Designing a nanobody against an HPr protein from Aquibacillus

The chemical problem at this site was how to cover exposed β-strands on which isoleucines sit among glutamates and lysines. Burying nonpolar surface pays, but burying a charge without a partner costs energy. The target was an HPr family phosphocarrier protein from Aquibacillus, and the binder was a nanobody. All structures and binding effects here were computed, and none was measured.

Target sequence: MYIKEIRVNRFLNAQDIAALTNLASKYVSDITLESKHYKINVKSMLGLLSLVLDKGTEVSIIAKGDDDREAMLAISAFLEEES

Starting nanobody: QVQLVESGGGSVQAGGSLRLSCAASGNLSSFYYVGWFRQAPGKEREGVAALSTRFGRTYYADSVKGRFTVSLDNAKNTVYLQMNSLKPEDTALYYCAAQDSKYMSFSFDPGEIDYWGQGTQVTVSA

Backbone model:
């Protein structure tokens, strides 16, 4: 299990959420975003679309699996990239 | 330059409880994560519980979730592990850990954790 706490540094429209889901799907690991109010699998486009995942949002990224480090680096870089 | 000293280990029957303490010489709240690892005989050291000092969140290995609680007392500069409903599988040497990185891994990697305690033994008999 690999954990990172981040603040989202980009605005995310539906196309960005699809890109995030596609990126996450390249990895075997289970990848979860957690906050005080939600716990969502990043591979679920419907789950991600149900969130307010805006610039400034504080979330925990939790990756579990054989490629959890690589998955974490990719997902955190995507969310922390300024836009 | 933080020294971590664990205490509260011992022997207990299955279903019992123990509370581990980890006293620190330095300010634990200045680290990103403080927490507990364990190592059973013949196994690799594994993460048990961690507390994020910045977000105030706690994280648990699936094997202990719902039974163990990690907490930090800033005034005493001490991290605790409350262990309830103990099982023989929980028998291990328990280590206090402090991490000065935004990342925390529950898989053992000696280069990733900044500070370790010496360990305290927990033995759970059937």
């Amino acid at each position: 299990m690999y954990i990172k706490e981040i603040r989202v540094n980009r605005f995310l429209n539906a196309q960005d959420i699809a890109a995030l889901t596609n990126l996450a799907s390249k990895y075997v690991s289970d990848i979860t975003l957690e906050s005080k109010h939600y716990k969502i699998n990043v591979k679920s486009m419907l789950g991600l679309l149900s969130l307010v995942l805006d610039k400034g949002t504080e979330v925990s990224i939790i990756a579990k699996g054989d490629d959890d480090r690589e998955a974490m680096l990719a997902i955190s870089a995507f969310l922390e990239e300024e836009s | 330059q933080v020294q971590l000293v664990e205490s509260g280990g011992g022997s207990v029957q299955a279903g019992g409880s123990l509370r581990l303490s980890c006293a620190a010489s330095g300010n634990l709240s200045s680290f990103y994560y403080v927490g507990w690892f364990r190592q059973a005989p013949g196994k690799e050291r594994e993460g048990v519980a961690a507390l994020s000092t910045r977000f105030g969140r706690t994280y648990y290995a699936d094997s202990v979730k719902g039974r163990f609680t990690v907490s930090l007392d800033n005034a005493k500069n001490t991290v605790y592990l409350q262990m309830n409903s103990l099982k023989p599988e929980d028998t291990a040497l328990y280590y206090c850990a402090a991490q000065d990185s935004k990342y925390m891994s529950f898989s053992f990697d000696p280069g990733e954790i900044d500070y370790w305690g010496q360990g305290t033994q927990v033995t759970v008999s059937a």

Numbering runs sequentially along each chain, without an antibody scheme. Each candidate was built from and compared with the reference, meaning the best design so far.

1. The first candidate combined F55V and Y59D in CDR2. F55 had rested against the target's E5 and E58, while Y59 covered its I3 and I62 and hydrogen-bonded to its E5 and S60. Predicted binding was much weaker, and no reliable complex emerged. Replacing a ring with a carboxylate beside nonpolar and acidic residues was a plausible cause.

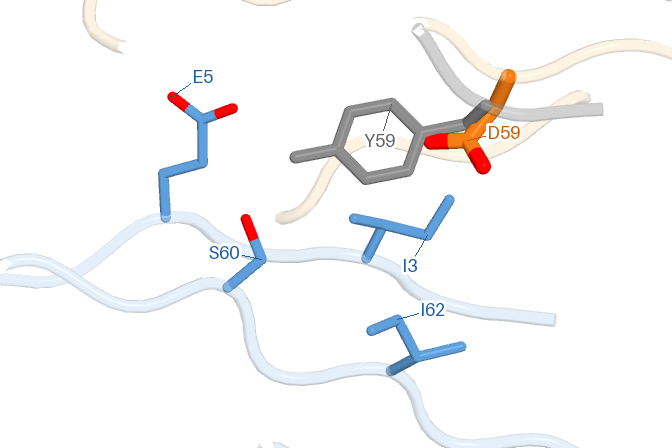
Y59D beside target I3, E5, S60 and I62, with the old side chain gray, the new one orange and the target blue, as in all close-ups. Only one of the repeated predictions is pictured each time, with dashes for its possible hydrogen bonds; the text goes by what most predictions agree on, which may be fewer bonds.

2. F55N and Y59N replaced the same rings with neutral amides. The pair was predicted to be strongly deleterious, again without a dependable pose. Added negative charge could not explain this result, which pointed toward the loss of aromatic surface at one or both positions.

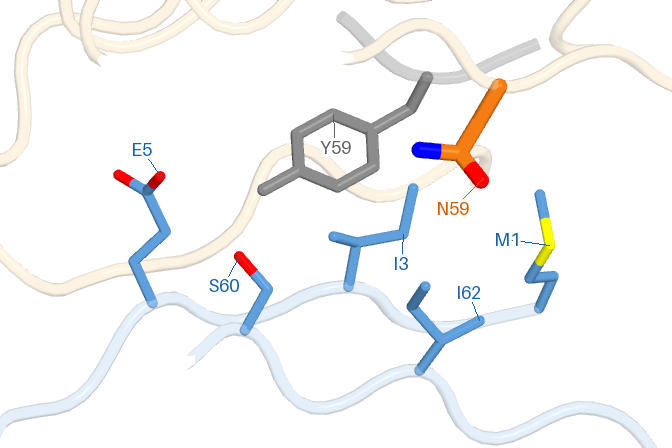
Y59N with target M1, I3, E5, S60 and I62.

3. F55K was paired with K102N in CDR3, where the lysine had lain against the target's K4. Predicted binding was stronger, and this became the reference. K55 touched the target's E5 and hydrogen-bonded to its S60, while N102 stayed against K4 and formed hydrogen bonds with the E5 backbone. A cation near glutamates and one fewer beside a lysine both made chemical sense, though their contributions were not separated. Position 55 evidently did not need a ring.

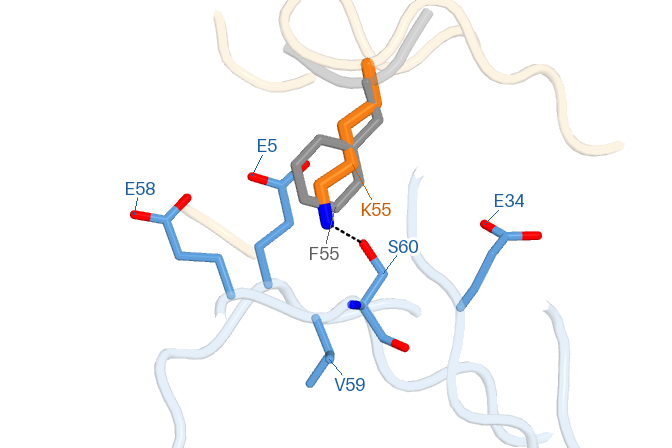
F55K near target E5, E34, E58 and S60, with the old binder overlaid on the new pose.

4. Next came Y59I and M104H. Y59 now covered the target's M1, I3 and I62 and hydrogen-bonded to its E34, and M104 paired with target I3 through the backbone. The candidate had weaker predicted binding. The pose shifted, I59 reached neither I62 nor E34, and H104 paired with E5 instead of I3. New salt bridges from K55 apparently did not offset the lost coverage and altered strand pairing.

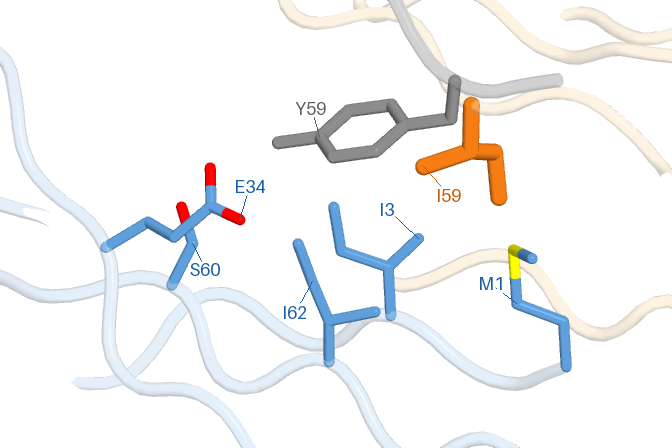
Y59I with target M1, I3, E34, S60 and I62.

5. R54T, at a residue that only grazed the target's E5, was combined with Y59D at the tyrosine covering its M1, I3 and I62. Predicted binding fell sharply, and the complex could not be placed with confidence. Since R54 had made so little contact, the tyrosine was the likelier loss.

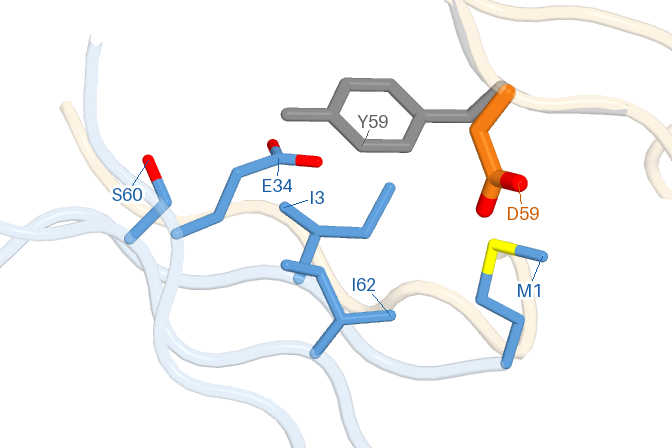
Y59D overlaid on the earlier pose, with target M1, I3, E34, S60 and I62.

6. R57L replaced an arginine that formed a salt bridge with the target's E34 and a hydrogen bond to its S35 backbone. S105L enlarged a serine lying against target Y2. Together they were predicted to be highly deleterious. In a shifted pose, L105 reached the target's Y2, K4 and M72, but L57 merely brushed its E5 and S60. The extra nonpolar contact probably could not repay the loss of the E34 charge pair.

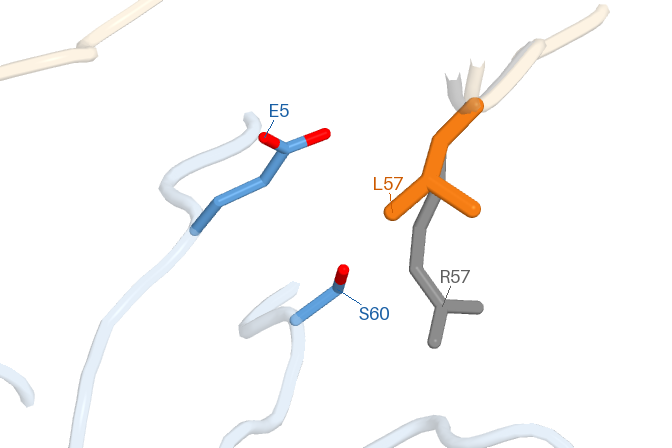
R57L with target E5 and S60, the old binder overlaid on the new pose.

7. Y32R changed a CDR1 tyrosine resting on the target's E5, and S105A trimmed the serine beside its Y2. Predicted binding was weaker. A105 still touched Y2, but R32 found no stable partner, and the neighboring Y33 lost contact with target I3. A positive charge near a glutamate thus did not guarantee a salt bridge, and the ring may have supported the loop.

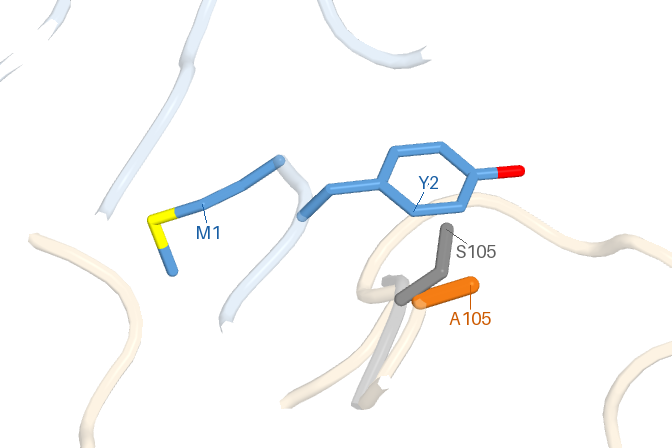
S105A beside target M1 and Y2.

8. R57K altered the partner of the target's E34 and S35, and M104F altered the residue paired with its I3 backbone. This combination was predicted to be beneficial and was carried forward. K57 kept the E34 salt bridge without the S35 bond, F104 kept the backbone pairing, and Y33 gained a hydrogen bond to target E5. These small changes did not clearly explain the gain.

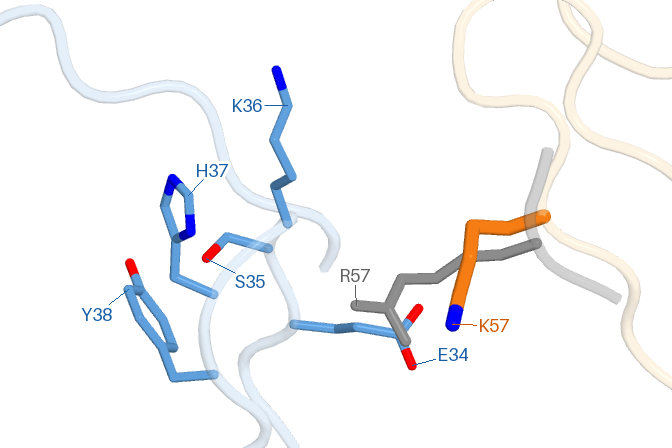
R57K with target E34, S35, K36, H37 and Y38.

9. S105V and F106V changed adjacent CDR3 residues. S105 had touched the target's Y2 and hydrogen-bonded to its R69, while F106 held target M1 through packing and a backbone bond. Predicted binding was far weaker, with no trustworthy pose. Valines could supply neither the hydroxyl nor the broad ring, which may have loosened the hold on the target's N-terminus.

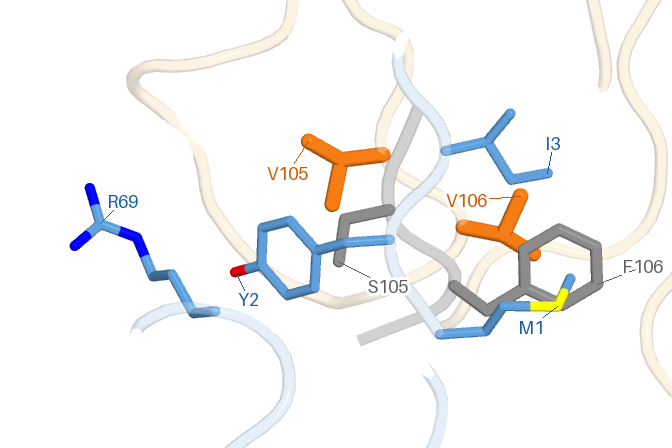
S105V and F106V with target M1, Y2, I3 and R69.

10. Y59V shortened the residue spanning the target's M1, I3, I62 and E34, while D109Q neutralized one that only skimmed its R69. The substitutions were predicted to be strongly deleterious. Q109 lay against R69, but V59 reached only M1 and I3. The same shortfall had appeared with isoleucine, suggesting that hydrophobicity could not replace tyrosine's reach and hydroxyl.

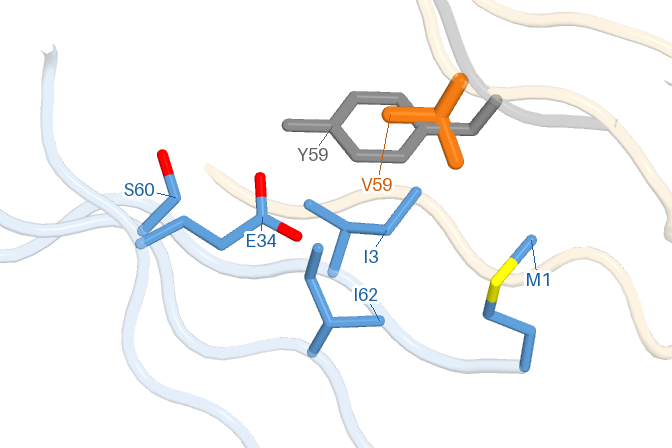
Y59V with target M1, I3, E34, S60 and I62.

11. Y103K replaced a ring lying across the target's Y2 and K4, and E112W replaced a salt-bridge partner of its R69. Much weaker binding was predicted. K103 made no lasting contact, and W112 touched R69 without being able to balance its charge. Either loss could have mattered, and a lysine was probably unwelcome beside K4.

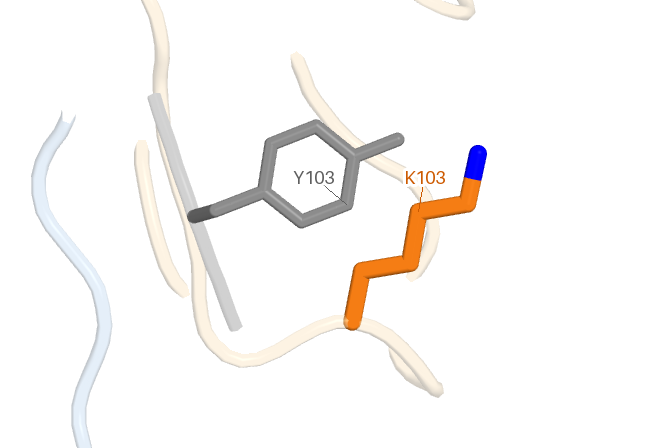
Y103K with the old binder overlaid on the new pose and no target residue close enough to draw.

12. Y33D and Y103I were tried together. Y33 had covered the target's I3 and E5 and hydrogen-bonded to the latter, while Y103 covered its Y2 and K4. Predicted binding dropped steeply, leaving no credible pose. Both rings had lain along the target's first strand, and the aspartate may also have repelled E5.

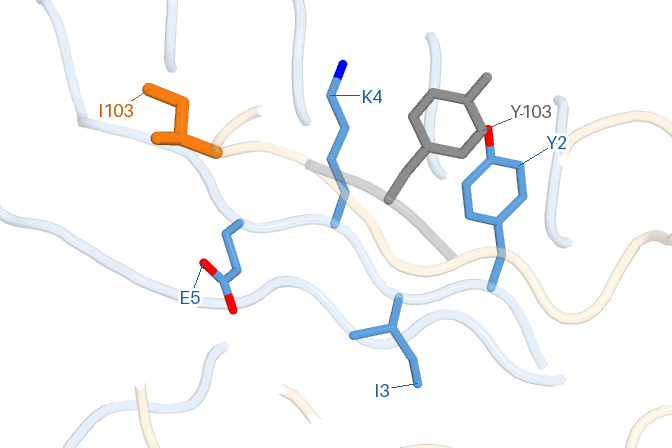
Y103I overlaid on the earlier pose, with target Y2, I3, K4 and E5.

13. Y33T changed the same tyrosine over target I3 and E5, alongside S107N at a residue whose backbone bonded to target R69. This pair was predicted to be very deleterious. T33 had no steady contact, and N107 bonded to the target's M1 backbone instead. As neither aspartate nor threonine had served at 33, the size of the ring probably mattered.

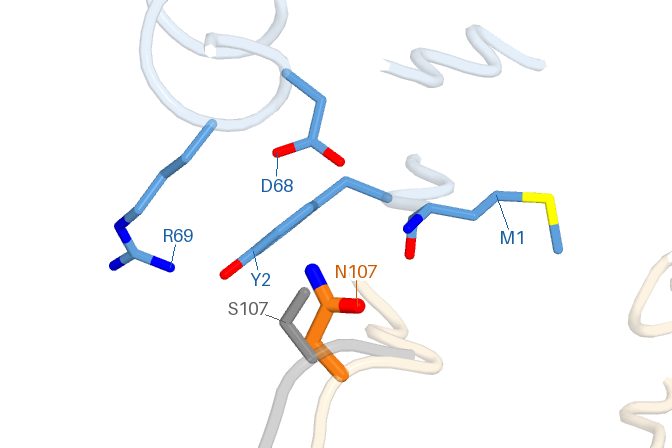
S107N with target M1, Y2, D68 and R69.

14. Y103R and S105F exchanged the tyrosine on target Y2 and K4 and the serine on target Y2 and R69. Predicted binding was weaker. The pose moved, R103 lost hold of the target, and F105 took over Y2 and K4. That ring may have partly stood in for the tyrosine, but Y33 lost its contact with target I3 and its bond to E5.

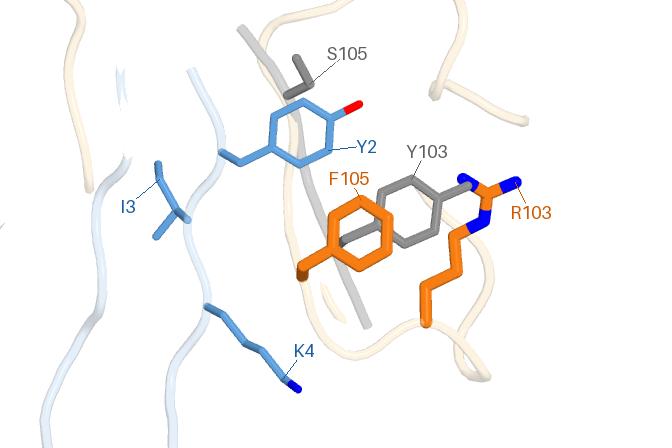
S105F and Y103R with target Y2, I3 and K4, the old binder overlaid on the new pose.

15. N102D charged the residue that touched the target's K4 and bonded to its E5 backbone, and F104Y added a hydroxyl to the partner of its I3. The change was predicted to be deleterious. D102 disengaged, Y104 paired with target E5, and F106 paired with I3. The strand register had apparently slipped, perhaps because aspartate lacks asparagine's side-chain hydrogen-bond donor.

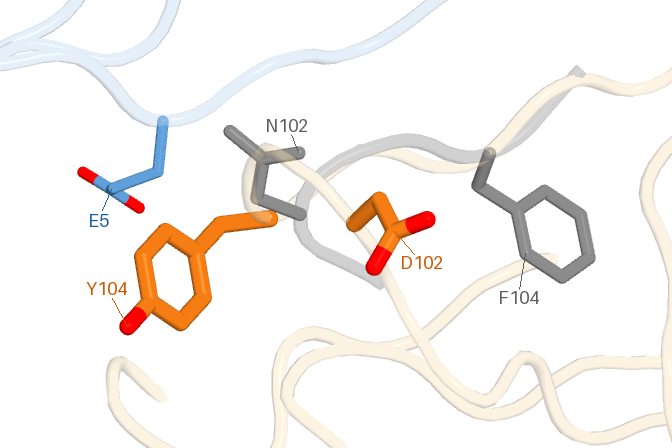
F104Y and N102D with target E5, the old binder overlaid on the new pose.

16. R54S replaced an arginine that by now formed salt bridges with the target's E5 and E58, and F104M restored methionine opposite its I3. The result was weaker predicted binding. M104 kept the backbone bond, whereas S54 scarcely reached E5. The lost charge pairs were the visible explanation, although F104 may also have contributed.

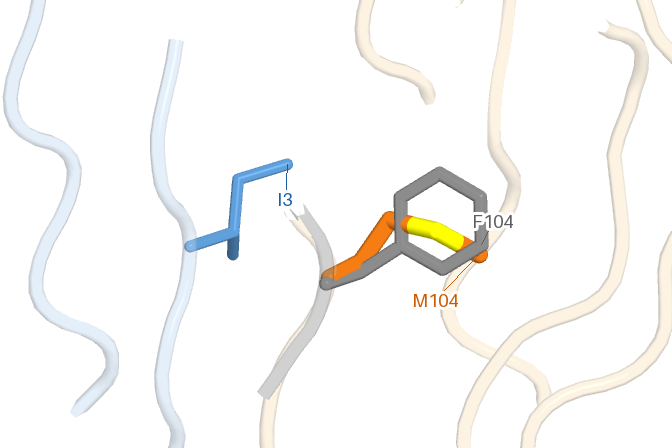
F104M beside target I3.

17. S52N changed a hydrogen-bond partner of the target's E5, and S105R changed the serine touching its Y2 and R69. Predicted binding was stronger, and the candidate became the reference. N52 kept the E5 bond, while R105 lay against Y2 and R69 and formed a salt bridge with target D68. K55 took over the E5 salt bridge from R54, and D109 paired with R69. Unlike the nonpolar residues tried at 105, arginine could engage D68, which may have outweighed repulsion from R69, though its effect was not isolated.

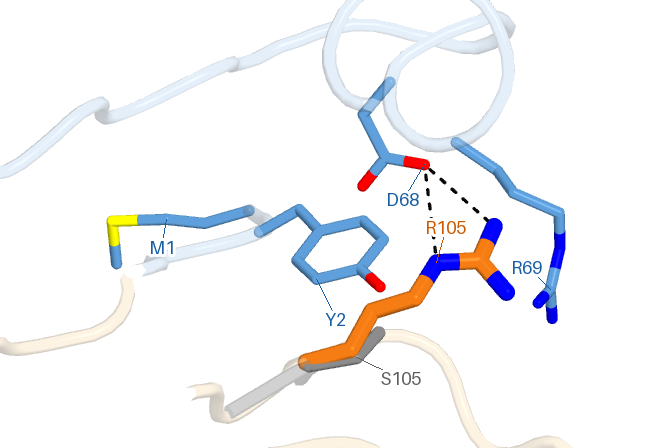
S105R with target M1, Y2, D68 and R69.

That candidate was the best overall, carrying S52N, F55K, R57K, K102N, M104F and S105R. Its modelled interface was confident, and its predicted binding was much stronger than that of the starting nanobody.

Final sequence: QVQLVESGGGSVQAGGSLRLSCAASGNLSSFYYVGWFRQAPGKEREGVAALNTRKGKTYYADSVKGRFTVSLDNAKNTVYLQMNSLKPEDTALYYCAAQDSNYFRFSFDPGEIDYWGQGTQVTVSA

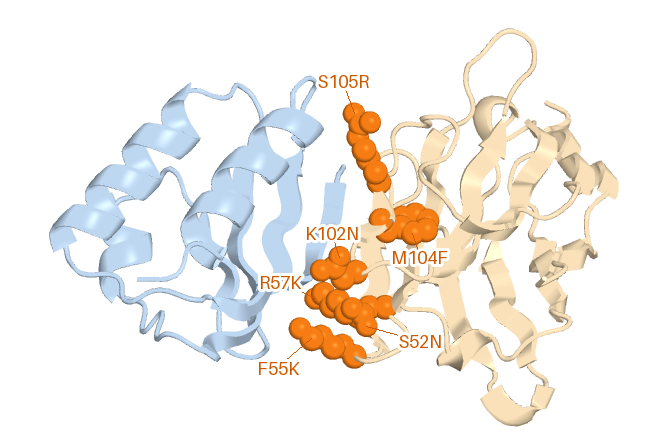
The final complex, with the target pale blue, the binder pale orange and the changed side chains as orange spheres.

The predictions favored a binder whose CDR3 paired with the target's first strand, with binder positions 102, 104 and 106 opposite target E5, I3 and M1. Asparagine suited 102, and phenylalanine suited 104 and 106. Tyrosines at 33, 59 and 103 covered the target's Y2, I3, K4 and I62, with Y32 beside E5. Around this core, the favored design offered a hydrogen-bond donor at 52, cations at 55, 57 and 105 for target E5, E34 and D68, and acids at 62, 109 and 112 for target K64 and R69.

The predictions disfavored shrinking or charging those tyrosines, trading salt bridges for nonpolar bulk, and shifting the strand register. Because substitutions always came in pairs, these recurring patterns were firmer than any verdict on a single residue.